# Tuning a nanobody against an Hpt domain-containing protein

The target is the Hpt domain-containing protein from Hypnocyclicus thermotrophus.

Target sequence: MVIIMTNEELKKIFLENNNKILNNLDKNNDNYRQAIHKLCSIAMCFDDDIVIDLSIEIAENKENKKLVKEKLDNLNNYIQINYKNY

Starting nanobody, numbered sequentially rather than by an antibody scheme: QVQLQESGGGLVQPGGSLRLSCAASGSISGVRLLGWYRQAPGKQREPVAISNRYGRTSYAEPVKGRFTISRDNAQNKVYLQMNSLKPEDTAVYYCWLEVKGEAPSSWGQGTQVTVSS

Every verdict on binding here comes from scoring predicted structures, so neither structures nor outcomes are measured.

## Charged residues in CDR1 and CDR3

What does R32T do in the nanobody's CDR1? The mutant is inferior by the score to the starting design, our first incumbent. R32 rests against the target's I50 and L54 and forms a salt bridge with its E57, despite lying near the like-charged K71. The mutant cannot be placed reliably, but a short, neutral threonine presumably lacks the reach and charge for that job.

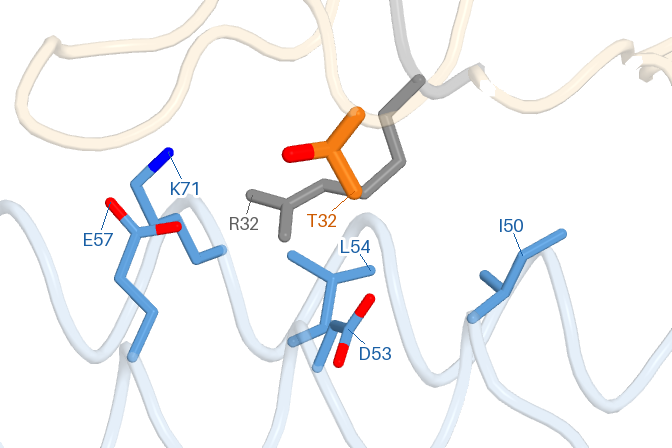
R32T near target I50, D53, L54, E57 and K71, with the old side chain in gray, the new one in orange and target residues in blue. Dashes in these pictures mark polar contacts in a single prediction; the text counts only contacts that most of the models share.

How about reversing a charge in CDR3 with E98K? This is predicted to destabilize the complex. E98 touches target L54 and N74 and pairs with K71, though it also sits near the acidic E57. No dependable pose emerges for the mutant, where lysine likely turns the attraction to K71 into repulsion.

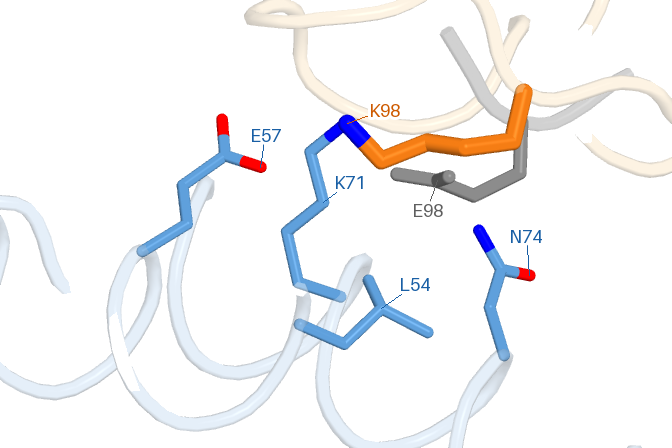
E98K, laid onto the incumbent's pose beside target L54, E57, K71 and N74.

What happens with two leucines at once, R32L and P104L? By the score, the result is far inferior. Leucine cannot keep R32's salt bridge to target E57, while P104, in CDR3, only grazes target E70. With the pose uncertain, this mutant alone cannot apportion the damage.

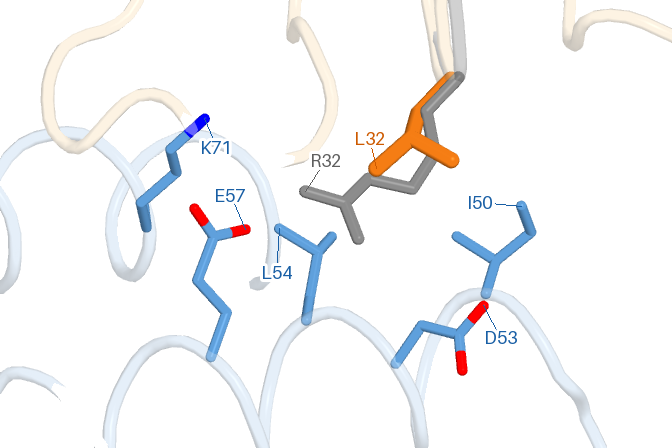
R32L from the double mutant, overlaid on the incumbent's pose near target I50, L54 and E57.

## CDR2 and the contacts around target Y78

Does S58L change things in CDR2? It is predicted to destabilize the complex severely. S58 lies against target I81 and hydrogen-bonds to N82. Leucine removes the hydroxyl and adds bulk, and without a trustworthy pose either could be responsible.

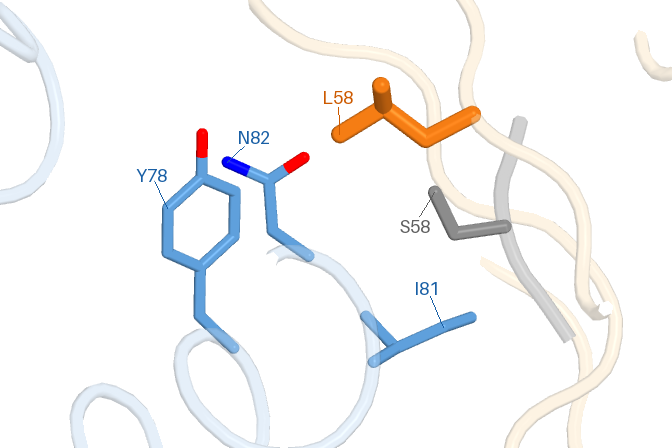
S58L beside target Y78, I81 and N82.

What comes of shortening two side chains with L33V and E98D? The pair is inferior by the score. In the incumbent, L33 nestles against target I50 and Y78, and E98 reaches target K71. Both substitutions preserve chemical character but may fall short of these partners, though the pose is unresolved and neither is tested alone.

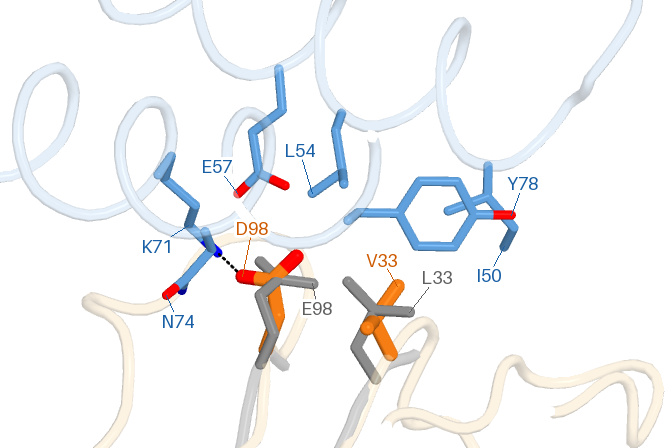
L33V and E98D among target I50, L54, K71, N74 and Y78.

And R32L on its own? The prediction is a destabilized complex, again with no reliable pose. Leucine could in principle cover target I50 and L54, but it cannot pair with E57. The drop is smaller than for the earlier double mutant, which suggests that P104L adds harm of its own there.

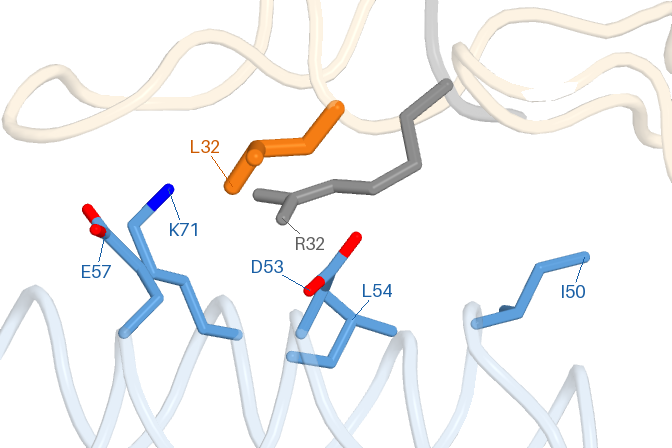
R32L with target I50, D53, L54, E57 and K71.

How does L33M fare together with Y59D? This mutant is superior by the score and becomes the incumbent. M33 keeps the contact with target Y78 but touches N74 in place of I50. In CDR2, where Y59 merely brushes target I81, D59 makes a salt bridge and a backbone hydrogen bond to K84, in a target loop. Elsewhere, binder N52 gains contact with target I50, and binder R53 loses its salt bridge to target D53. The new charge pair is a plausible source of the gain, but the substitutions arrive together.

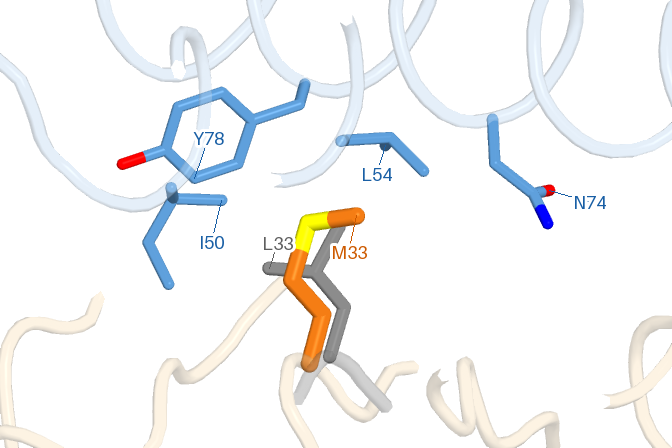
L33M near target I50, L54, N74 and Y78.

## CDR3 and CDR1 along the target's helices

What does P104T bring? It is predicted to stabilize the complex and is carried forward. P104 now sits against target E70, whereas threonine only skims K66 and E70. Its neighbors gain, however: A103 meets target L67, and the backbone of S105 hydrogen-bonds to E70, although some packing is lost elsewhere. Removing proline may let the loop settle, and the earlier P104L result suggests that the choice of replacement matters.

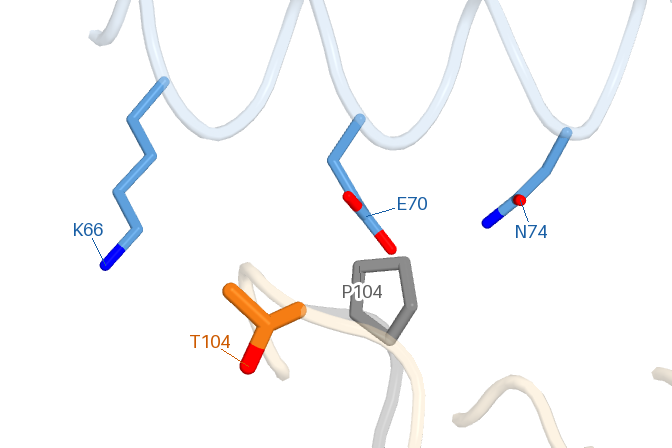
P104T beside target K66, E70 and N74.

What if M33L restores the original leucine? The reversion is superior by the score and joins the incumbent. Both residues touch target I50 and Y78 in this background, so the visible differences lie elsewhere. Binder R53 and Y54 gain contact with target I50, and the D59 salt bridge to target K84, which has lapsed in the preceding model, returns. Since leucine outperforms methionine here, Y59D probably accounts for the earlier joint gain.

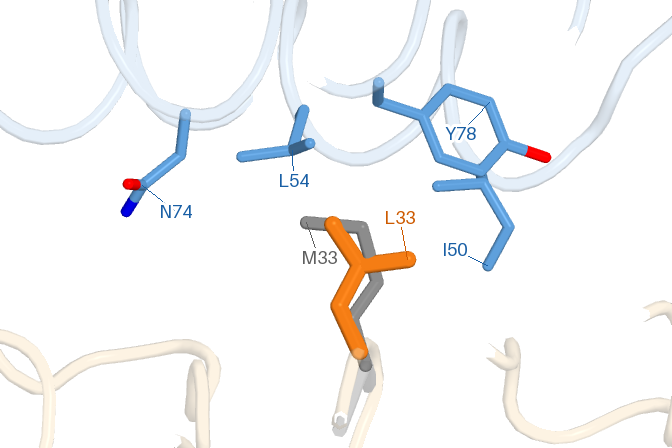
M33L facing target I50, L54, N74 and Y78.

How does an aromatic ring do there, with L33F? It is far inferior by the score. Phenylalanine retains target I50 and Y78 and adds L54, but binder D59 loses its salt bridge to target K84. The ring may shift the nanobody enough to disturb another part of the interface, so an added local contact is no guarantee of progress.

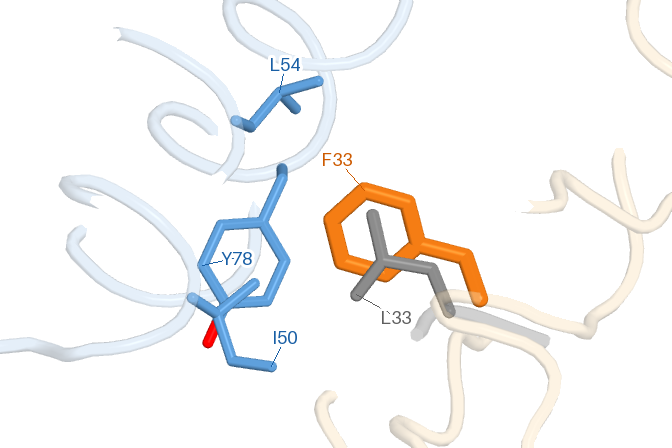
L33F against target I50, L54 and Y78.

What about R32K, which keeps the positive charge? The substitution is predicted to destabilize the complex greatly. In this incumbent, R32 bridges to both D53 and E57 of the target while lying across I50 and L54. The mutant has no convincing pose, but arginine's broad guanidinium group can probably span the two acids in a way that lysine's single amine cannot.

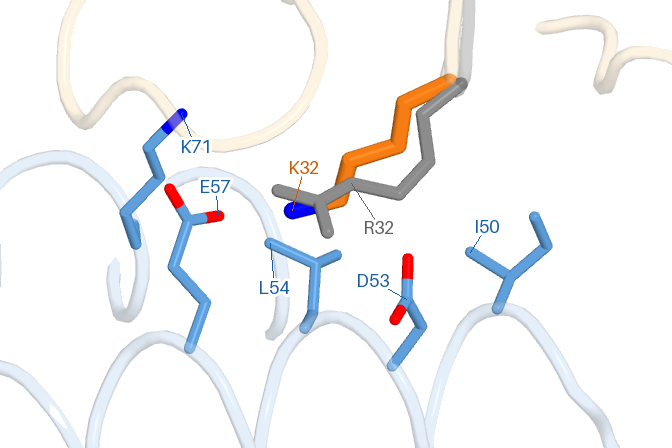
R32K, superimposed on the incumbent's pose near target I50, D53, L54 and E57.

What is the effect of A103Y in CDR3? By the score, this mutant is far inferior. Alanine's methyl group tucks against target L67. Tyrosine may simply be too large for the spot, although the mutant's placement is too uncertain to show a clash.

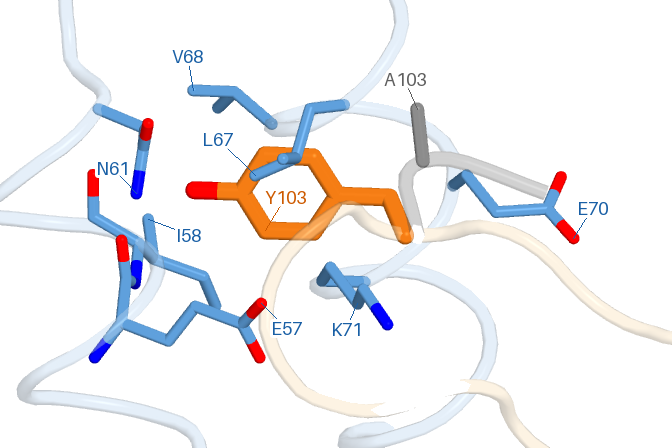
A103Y, laid onto the incumbent's pose among target E57, I58, N61, L67 and K71.

## Side chains and backbone in CDR2 and CDR3

What follows when S58G removes a side chain altogether? The complex is predicted to be stabilized, and the mutant takes over as incumbent. Glycine gives up serine's hydrogen bond to target N82 and makes only faint contact with I81 and N82. Meanwhile, the nanobody's own I50 gains a backbone hydrogen bond to target N82 and contact with N77, and binder L33 reaches target L54. Some contacts go, including the salt bridge from binder R53 to target D53. Less bulk may let CDR2 sit closer, which would also fit the S58L result.

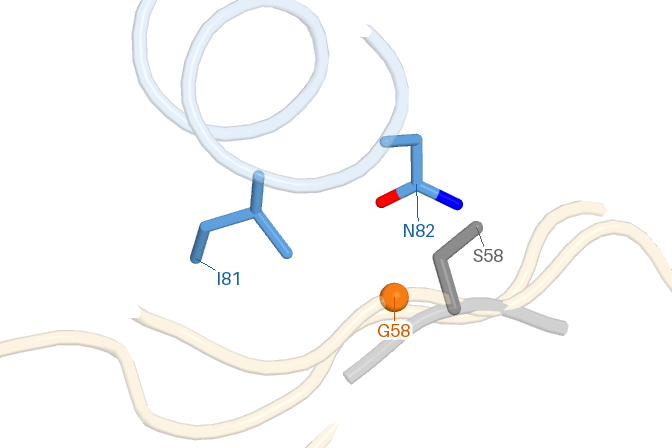
S58G next to target I81 and N82.

Does V99Q make a difference? The mutant is about level by the score, so the incumbent keeps valine. Either residue hydrogen-bonds to target K71 through the backbone, which may explain why this side-chain swap matters little. Other contacts come and go with no clear net effect.

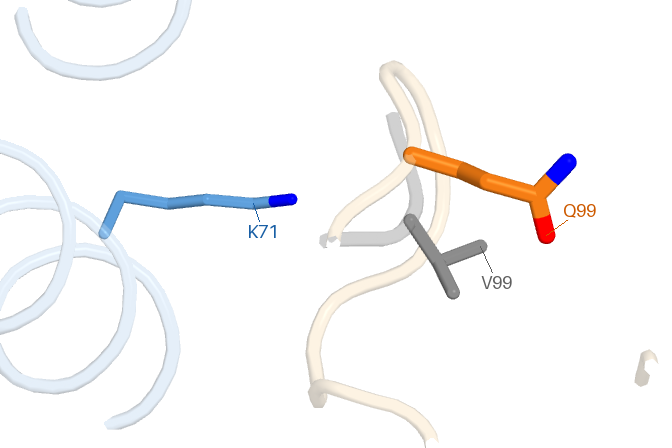
V99Q alongside target K71.

How does N52Y play out in CDR2? It is predicted to destabilize the complex. N52 touches target I50 and Y78 and hydrogen-bonds to Y78. Tyrosine keeps both contacts but moves the hydrogen bond to N82. Binder R53 gains salt bridges to target D49 and D53, yet binder R32 loses its hold on I50 and D53, and binder L33 parts from L54. The new charge pairs apparently do not make up for the disturbance.

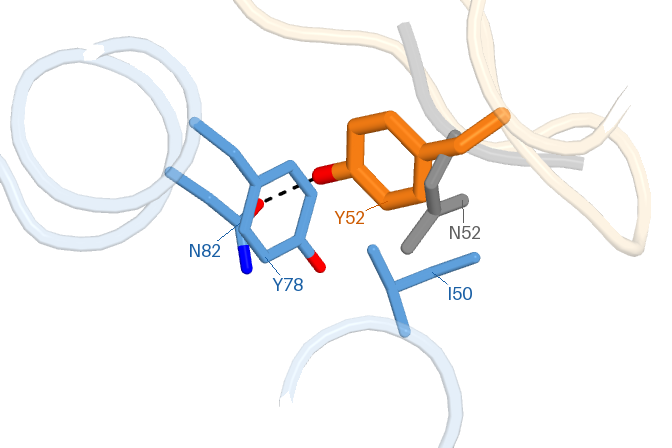
N52Y among target I50, Y78 and N82.

What does a branched side chain do, with G58V? The mutant is far inferior by the score. Valine presses on target I81 and N82 more fully than glycine does, but binder R32, L33 and P47 lose contact with target I50, L54 and I81, respectively. Bulk here seems to prop the surfaces apart, as it may with leucine.

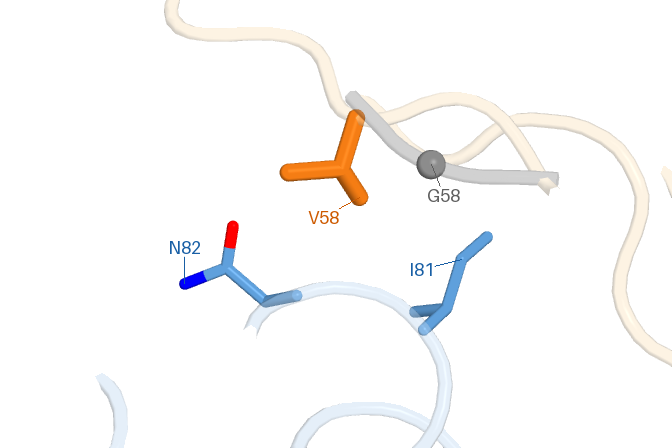
G58V beside target I81 and N82.

## The interface as a whole

The best design carries S58G, Y59D and P104T, with leucine back at position 33. It is far superior to the start by the score, and its interface is predicted with confidence.

Its sequence: QVQLQESGGGLVQPGGSLRLSCAASGSISGVRLLGWYRQAPGKQREPVAISNRYGRTGDAEPVKGRFTISRDNAQNKVYLQMNSLKPEDTAVYYCWLEVKGEATSSWGQGTQVTVSS

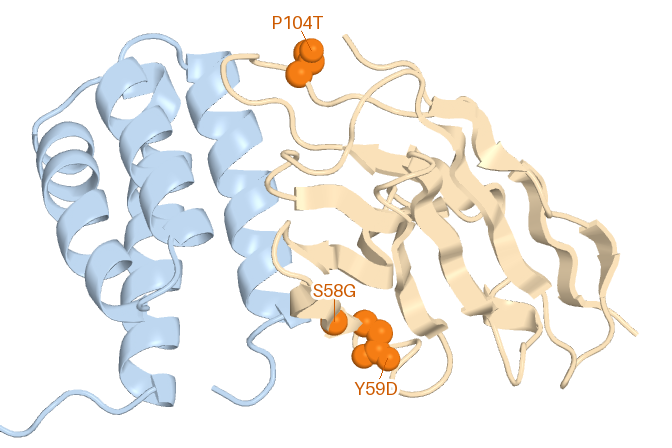
The final complex, with the target in pale blue, the nanobody in pale orange and side chains that differ from the start as orange spheres.

The predictions favor a binder that covers the target's hydrophobic I50, L54, Y78 and I81 and pairs with the charges around them. In CDR1, that means arginine at 32 to reach target D53 and E57, and a medium-sized leucine at 33. In CDR2, they favor asparagine at 52 to bond with target Y78, glycine at 58 beside I81 and N82, and probably aspartate at 59 facing K84. In CDR3, they favor glutamate at 98 opposite target K71, a small alanine at 103 and threonine at 104, while position 99 works through its backbone and accepts valine or glutamine.

The same predictions argue against replacing R32, even with lysine, and against reversing the charge at 98. They also disfavor added bulk at binder positions 33, 52, 58 and 103. Wherever those larger side chains can be modelled reliably, they gain contacts nearby while the binder loses others elsewhere.